Substitutions in an antibody Fv modelled against trafficking particle complex subunit 6B

Target, from Brachionus plicatilis (possibly a single domain): MVPDTYRFTDEIGIMKYVCKELWTSMFSKQIDNLRTNNSGIFVLQDNNFKILSQISDDPNSATTLYYVSFICGMLKGVVSNLGYPNTVTFDIKSTPCCKFQINMSSALVKSSK

Starting Fv: VH: EVQLVESGGGLVQPGGSLRLSCAASGFTLNYYNIHWVRQAPGKGLEWVASIQYLLDNAYYADSVKGRFTISADTSKNTAYLQMNSLRAEDTAVYYCAREDSDPPLTPAYWGQGTLVTVSS VL: DIQMTQSPSSLSASVGDRVTITCRASQSIVDELAWYQQKPGKAPKLLIYSASSLLSGVPSRFSGSRSGTDFTLTISSLQPEDFATYYCQQEFSNPRTFGQGTKVEIK

The predicted pose of the binder on its target:
Amino acid sequence: MVPDTYRFTDEIGIMKYVCKELWTSMFSKQIDNLRTNNSGIFVLQDNNFKILSQISDDPNSATTLYYVSFICGMLKGVVSNLGYPNTVTFDIKSTPCCKFQINMSSALVKSSK
Amino acid sequence: EVQLVESGGGLVQPGGSLRLSCAASGFTLNYYNIHWVRQAPGKGLEWVASIQYLLDNAYYADSVKGRFTISADTSKNTAYLQMNSLRAEDTAVYYCAREDSDPPLTPAYWGQGTLVTVSS
Amino acid sequence: DIQMTQSPSSLSASVGDRVTITCRASQSIVDELAWYQQKPGKAPKLLIYSASSLLSGVPSRFSGSRSGTDFTLTISSLQPEDFATYYCQQEFSNPRTFGQGTKVEIK
Repeated sequence: MVPDTYRFTDEIGIMKYVCKELWTSMFSKQIDNLRTNNSGIFVLQDNNFKILSQISDDPNSATTLYYVSFICGMLKGVVSNLGYPNTVTFDIKSTPCCKFQINMSSALVKSSK
Repeated sequence: EVQLVESGGGLVQPGGSLRLSCAASGFTLNYYNIHWVRQAPGKGLEWVASIQYLLDNAYYADSVKGRFTISADTSKNTAYLQMNSLRAEDTAVYYCAREDSDPPLTPAYWGQGTLVTVSS
Repeated sequence: DIQMTQSPSSLSASVGDRVTITCRASQSIVDELAWYQQKPGKAPKLLIYSASSLLSGVPSRFSGSRSGTDFTLTISSLQPEDFATYYCQQEFSNPRTFGQGTKVEIK
């Protein structure tokens, strides 16, 4: 999904790719909001997350957990393969809104040296 | 400390143009979402535009779409609102606002506002 | 566009009164609603985010709640500094619409 000529110079470039090109290829839409705390934590918000719209409204169902956990693992893998060790968590307060938190804090400390 | 200072307001005739500036200090502009909100004299608040610099996205109220352009110059740590084809109903105090860096991620830092008056 | 219907447009109250202001969203916005206070000649001041979360430094007499698409700002015991205009804003989707405001005046 990453074009051969596309180059990422920093974590912001990677997050822009994830939120726009990658999300569009997977879900036919972009992330609705990207926010950061200036310390390597990024929050990606999807206000109408397709998977949650297509399954039960119960955010704690095993089916919901399986699908969202798979997406977290994929995000972790993509960002790690682009050179940034990270962790990914999610938060579902009300369906179909889902927030993904990508924490690259330790990678940015090492990278700045 | 976080500060936002708007400038560039003034008197302009209908059909004219103005560029508003929102000079930021105490933070680096390009990591934050910036909003423009306006208030006509004696009226309520109206959201005008926002820029999500991290995503290269800009959004506009229908009342200004096609006439206003939000932008940022990170080298000057300043956001801009270019206003073209101005109308009498654009007369308002214009505020810029920054979202908080931690939750709530809601506009929590506001400038003092700059007045735009559109009249012949 | 999501319309925010705020009521009342104005109210008169005395110091110590319990004041309730409501906003209704024209469609679901989950809990993506903020409440602002504005005094004449000043920029708006954020009080509450995510429908019910109080911003640090805001007095605990302010509270927010949600029931479906109905949102409420409550001031449990009105103080002299609380006479202002209050606005709700939905932050779920663009355009980020405001309610028309509620002016709280001294009786």

The target site comprised a helical stretch from Ile12 to Lys20, strands bearing Asp32 to Thr36, Gln45 and Lys99, and loops including Asn38, Asn47 and Ser94 to Cys97. HC and LC denote the antibody's heavy and light chains, each numbered sequentially. All structures and outcomes were computed, and none was measured. Each mutant was made from, and compared with, the best design so far (the incumbent), initially an Fv with no reliably predicted placement.

1. The first mutant had valine in place of HC Leu54 and glutamine in place of HC Leu55, CDR-H2 residues with no assignable contacts yet. The modelled interaction got weaker. Placement remained uncertain, leaving no structural explanation.

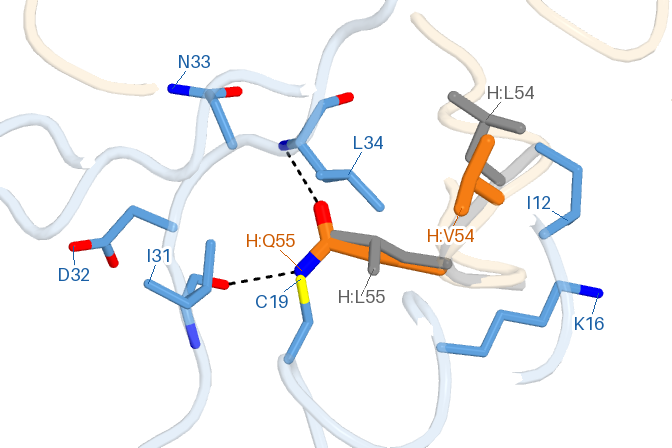
HC Leu54 to valine and Leu55 to glutamine near target Ile12, Cys19 and Leu34, with old side chains gray, new ones orange and target residues blue. Throughout, dashed lines are the polar contacts of just the one model drawn; a bond that most other predictions lack is treated as absent in the text.

2. In CDR-H3, likewise without assignable contacts, tryptophan replaced HC Glu99 and asparagine replaced HC Ser101. This mutant was more likely to bind, by the model, and became the incumbent. It docked in a defined position, although Asn101 only grazed target Arg35 and Trp99 made no consistent contact, so the cause was unclear.

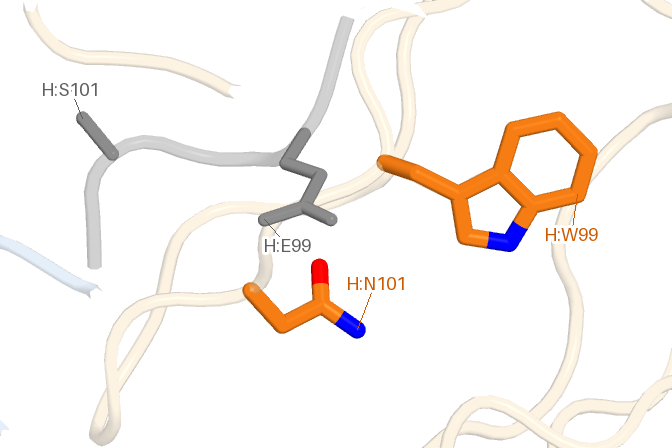
HC Glu99 to tryptophan and Ser101 to asparagine, with the old binder superposed on the new pose.

3. Threonine was put in place of HC Tyr32, which brushed target Thr36 and Asn38. Predicted binding was essentially unchanged, and tyrosine stayed. Threonine made no consistent contact, suggesting that the ring contributed little at this stage.

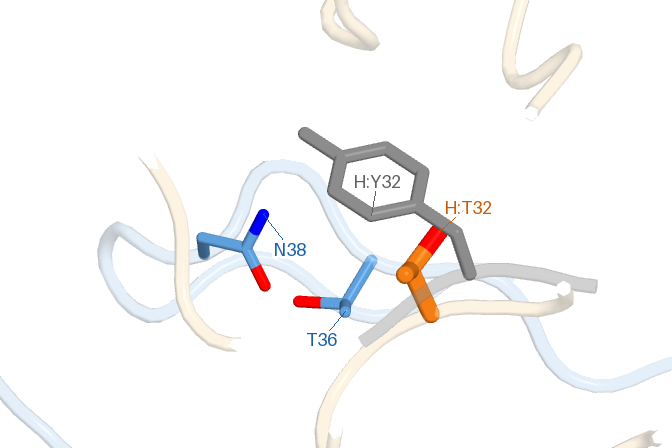
HC Tyr32 to threonine beside target Thr36 and Asn38.

4. Leucine replaced HC Tyr31, tryptophan HC Leu54, histidine HC Leu55 and glutamine HC Asp102. Tyr31 had rested against target Ile12 and Asn38, Leu54 against Ile12 and Leu34, and Leu55 against Cys19 and Leu34, with a backbone hydrogen bond to Lys20; Asp102 had grazed Thr36. A weaker binder was expected, and its placement was unresolved. Rings may have fitted this hydrophobic patch less well than the leucines, but no substitution was isolated.

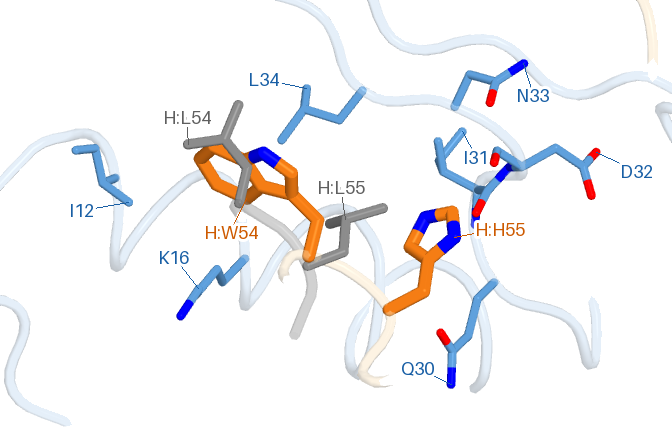
HC Leu54 to tryptophan and Leu55 to histidine near target Ile12, Lys16 and Leu34.

5. This mutant carried serine in place of HC Gln52, glycine in place of HC Asp100, tyrosine in place of LC Glu32 and leucine in place of LC Phe92. Gln52 had hydrogen-bonded to target Asn33 and the Asp32 backbone, Asp100 had skimmed Arg35 and Thr36, and Glu32 had formed a salt bridge with Lys99. Phe92 had lain against target Asn47 and Cys97, with a backbone hydrogen bond to Asn47. The modelled interaction weakened. No dependable placement remained, plausibly because polar and packing contacts were disturbed together.

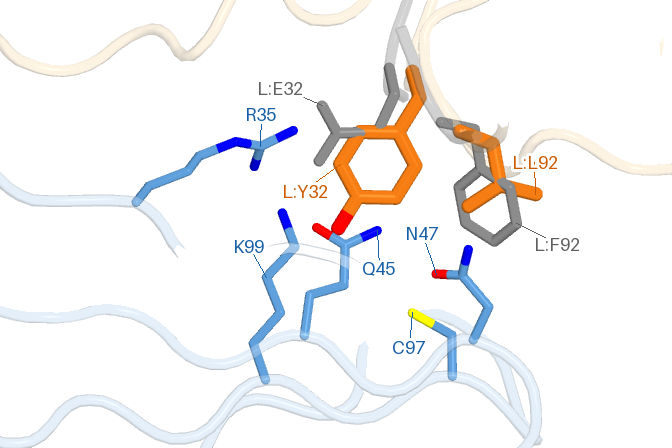
LC Glu32 to tyrosine and Phe92 to leucine, superposed on the earlier pose near target Asn47, Cys97 and Lys99.

6. Phenylalanine replaced HC Tyr53, which lightly touched target Lys16, and tyrosine replaced HC Leu55, which sat against target Cys19 and Leu34. The model rated binding less likely and could not place the Fv reliably. Position 55 may have needed a compact hydrophobic side chain, though it was never changed alone.

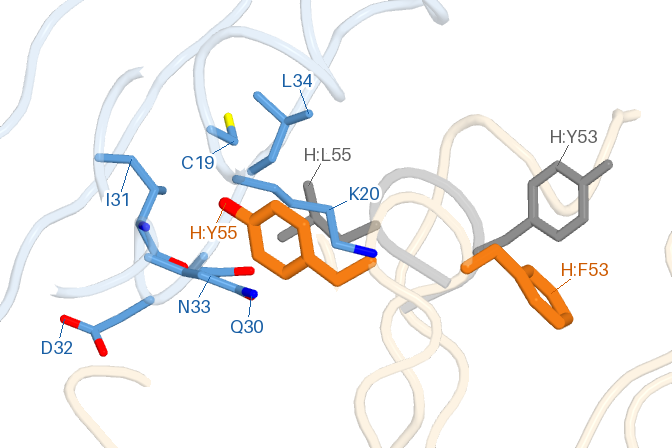
HC Tyr53 to phenylalanine and Leu55 to tyrosine near target Cys19, Lys20 and Leu34.

7. Alanine was put in place of HC Leu105, a CDR-H3 residue with no consistent target contact. The modelled interaction got stronger, giving a new incumbent. Alanine also stayed clear, but HC Pro103 now met target Val43 and LC Val30 met target Cys97. The smaller side chain may have let the loops settle closer.

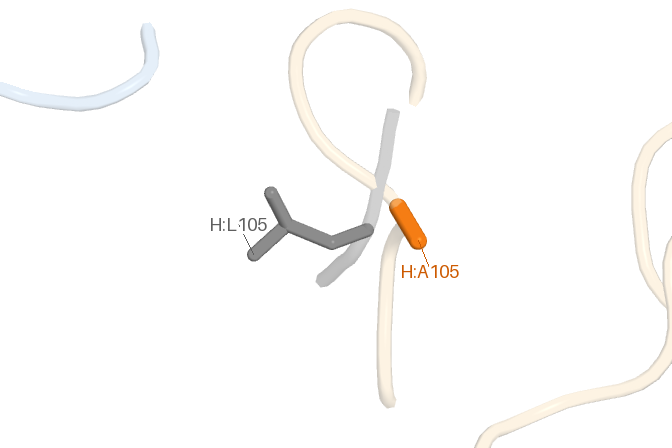
HC Leu105 to alanine, with no target residue near enough to draw.

8. Glutamate replaced HC Pro104 and serine replaced HC Thr106, neither of which had engaged the target. The mutant was expected to be a stronger binder and was carried forward. Neither new residue made a lasting contact, but HC Tyr32 gained a hydrogen bond to target Asn38, and the HC Asn101 backbone bonded to that of target Thr36. A change in CDR-H3 shape was a plausible cause.

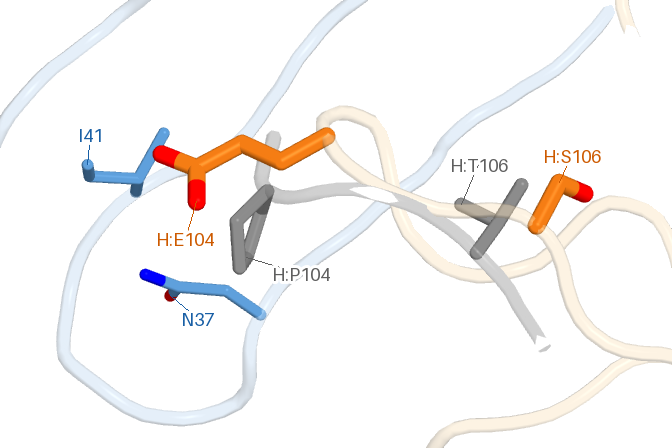
HC Pro104 to glutamate and Thr106 to serine near target Asn37 and Ile41.

9. Glycine replaced HC Asp100, by then salt-bridged to target Arg35, and serine replaced HC Glu104, which lacked a consistent partner. The modelled interaction became much weaker. Gly100 made no regular contact, and Ser104 only brushed Arg35. Removing negative charge near the arginine probably mattered, and glycine may also have loosened the loop.

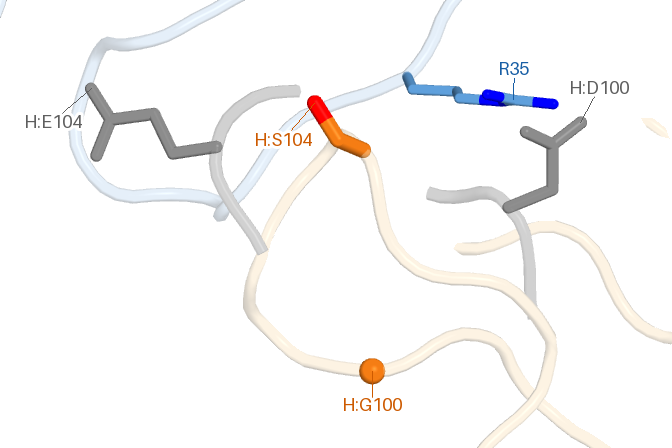
HC Asp100 to glycine and Glu104 to serine near target Arg35, with the old binder superposed on the new pose.

10. Leucine alone was put in place of LC Phe92, which contacted target Asn47 and Cys97. By the model, this mutant was less likely to bind. Leucine kept the packing and backbone hydrogen bond at Asn47 but missed Cys97, suggesting that the ring's reach mattered.

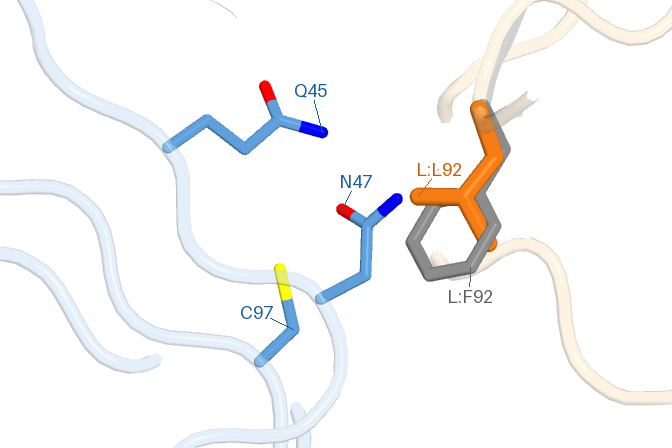
LC Phe92 to leucine beside target Gln45, Asn47 and Cys97.

11. Glycine in place of HC Asp100 was paired with tyrosine in place of LC Glu32. Both acids had formed salt bridges with target Arg35, and Glu32 had also bridged to Lys99 and hydrogen-bonded to Gln45. A far weaker binder was predicted, with no settled placement. The target's basic patch had probably lost too much of its opposing charge.

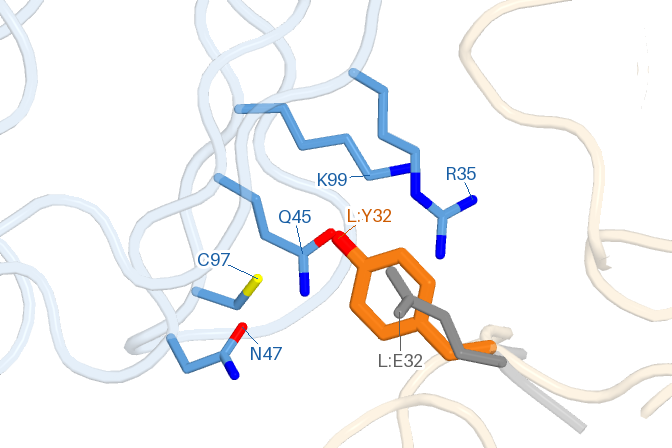
LC Glu32 to tyrosine near target Arg35, Gln45 and Lys99.

12. Histidine replaced HC Tyr32, now hydrogen-bonded to target Asn38. The modelled interaction got weaker. The shorter histidine only skimmed Asn38. The lost bond was the likely cost, since threonine had been tolerated before that bond formed.

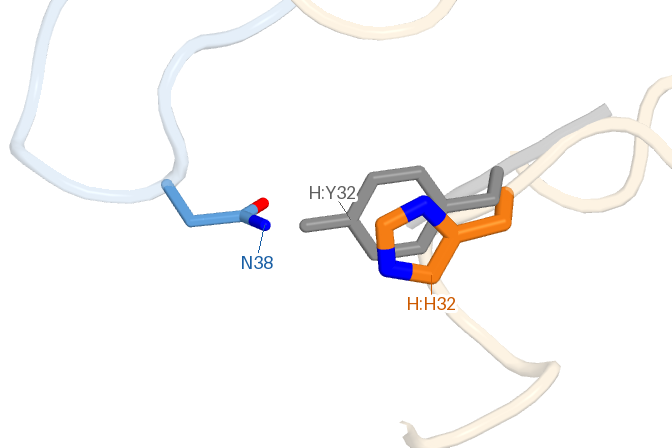
HC Tyr32 to histidine beside target Asn38.

13. Glutamine replaced HC Leu54, which lay against target Ile12 and Leu34, and glycine replaced LC Phe92, which lay against target Asn47 and Cys97. Binding became far less likely, by the model, and placement was uncertain. Nonpolar packing had presumably suffered in both chains at once.

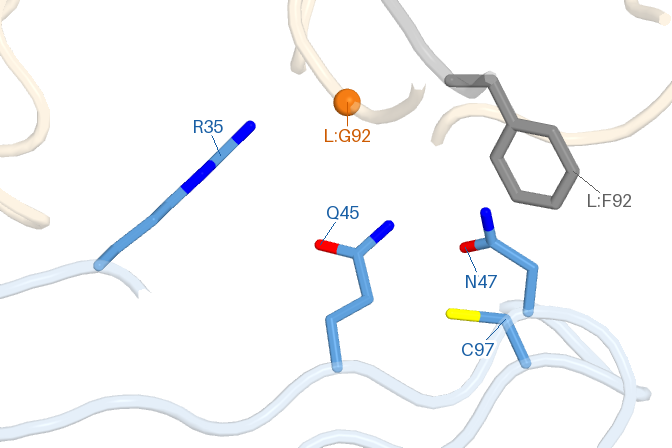
LC Phe92 to glycine near target Gln45, Asn47 and Cys97.

14. Threonine in place of LC Val30, which touched target Lys93 and Ser94, accompanied leucine in place of LC Phe92, the neighbour of target Asn47 and Cys97. This was expected to be a weaker binder. Thr30 kept only Ser94 and Leu92 again missed Cys97, although HC Gln52 gained a hydrogen bond to target Asn33. Leucine had been unfavorable alone, so threonine's share was unknown.

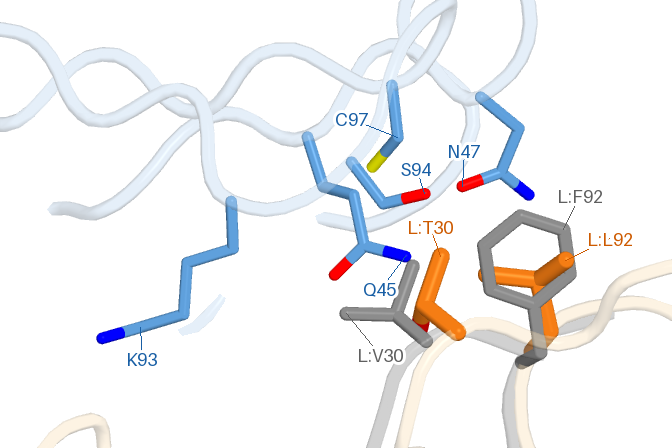
LC Val30 to threonine and Phe92 to leucine near target Asn47, Ser94 and Cys97.

15. Serine replaced HC Asn33, which had no consistent contact, and tyrosine replaced LC Val30, which rested on target Lys93 and Ser94. Predicted binding fell sharply, and the Fv could not be placed reliably. Tyrosine may have crowded the target loop, but an effect of serine was not excluded.

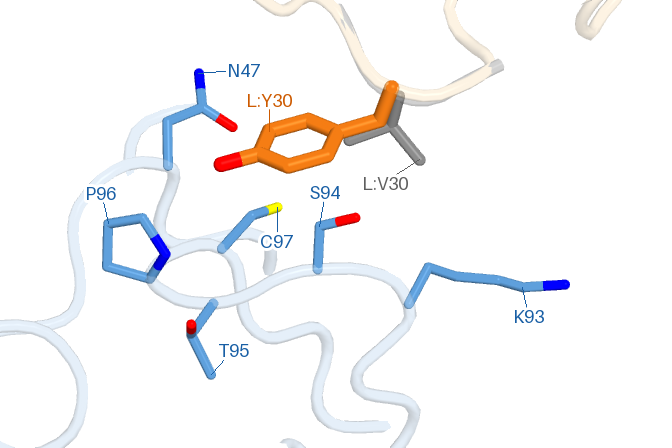
LC Val30 to tyrosine beside the target loop from Lys93 to Cys97.

16. Lysine replaced HC Asn30, leucine HC Tyr53, glutamate HC Trp99 and phenylalanine LC Glu32. Asn30 and Trp99 had made no consistent contact, Tyr53 had grazed target Lys16, and Glu32 had engaged target Arg35, Gln45 and Lys99. The modelled interaction strengthened, and this mutant became the incumbent.

The Fv shifted: LC Phe32 lay against target Gln45, Asn47 and Cys97, HC Glu99 brushed target Asn33, and HC Lys30 and Leu53 stayed clear. HC Asn57 gained a hydrogen bond to target Lys20, and HC Glu104 a salt bridge to target Lys99. The hydrogen bonds gained in mutant 8 were lost, as was packing of HC Pro103 on target Arg35. Glu104 apparently took over the charge pairing, and Asp100 was retained, which might explain why a ring suited LC position 32 here, unlike in mutants 5 and 11. No single substitution could be credited.

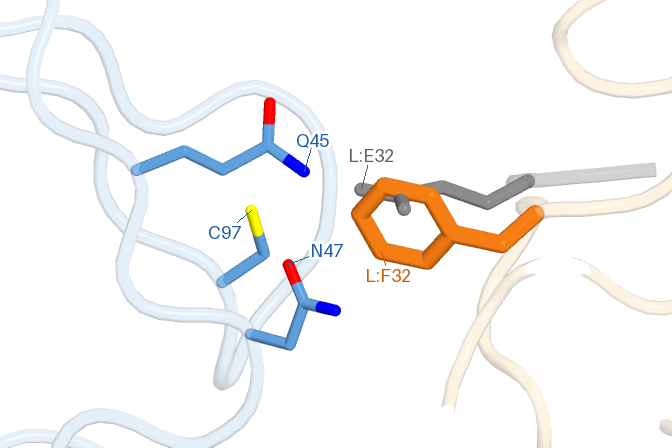
LC Glu32 to phenylalanine near target Gln45, Asn47 and Cys97, with the old binder superposed on the new pose.

17. Valine was put in place of LC Ile29, which had no consistent target contact. The modelled interaction held level, and isoleucine was kept. Valine made no contact either, as might be expected of so conservative a change.

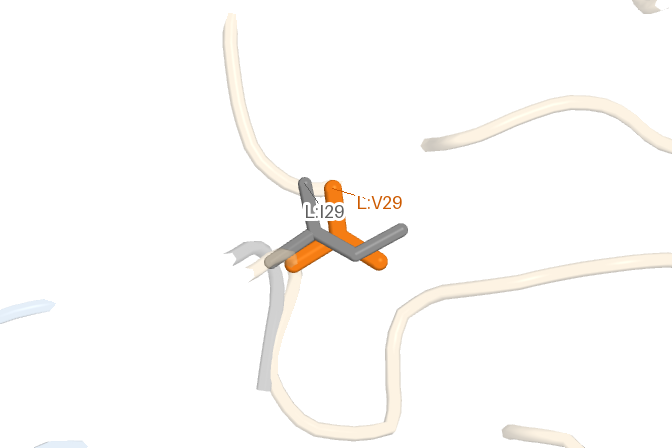
LC Ile29 to valine, with no target residue near enough to draw.

The best design overall was mutant 16: VH: EVQLVESGGGLVQPGGSLRLSCAASGFTLKYYNIHWVRQAPGKGLEWVASIQLLLDNAYYADSVKGRFTISADTSKNTAYLQMNSLRAEDTAVYYCAREDNDPEASPAYWGQGTLVTVSS VL: DIQMTQSPSSLSASVGDRVTITCRASQSIVDFLAWYQQKPGKAPKLLIYSASSLLSGVPSRFSGSRSGTDFTLTISSLQPEDFATYYCQQEFSNPRTFGQGTKVEIK

It differed from the start by HC Lys30, Leu53, Asn101, Glu104, Ala105 and Ser106 and LC Phe32. Its interface was confidently modelled, and it was expected to be a far stronger binder.

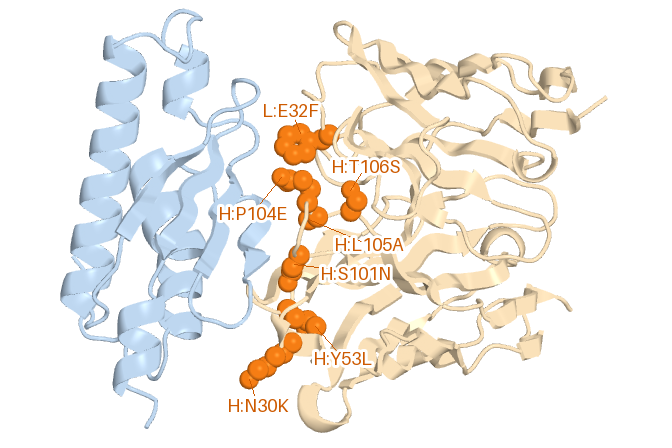
The final complex, with the target pale blue, the binder pale orange and side chains differing from the start as orange spheres.

The predictions favored leucines at HC 54 and 55 over target Ile12, Cys19 and Leu34, flanked by HC Tyr31 on target Ile12, Thr36 and Asn38. Polar residues bordered this patch: HC Asp56 paired with target Lys16, HC Asn57 with target Lys20 and Gln30, HC Gln52 with the target Asp32 backbone, and HC Asn33 with target Asn33. Target Arg35 and Lys99 called for an acidic partner, finally HC Glu104, with HC Asn101 resting on Arg35 and a small residue at HC 105. Phenylalanines at LC 32 and 92 covered the surface around target Asn47, and compact LC Val30 met target Ser94.

The predictions argued against shrinking LC Phe92 and, less directly because these changes came in combination, against polar or aromatic residues at HC 54 and 55, glycine at HC 100, bulk at LC 30, and removing acids near target Arg35 and Lys99 without a replacement.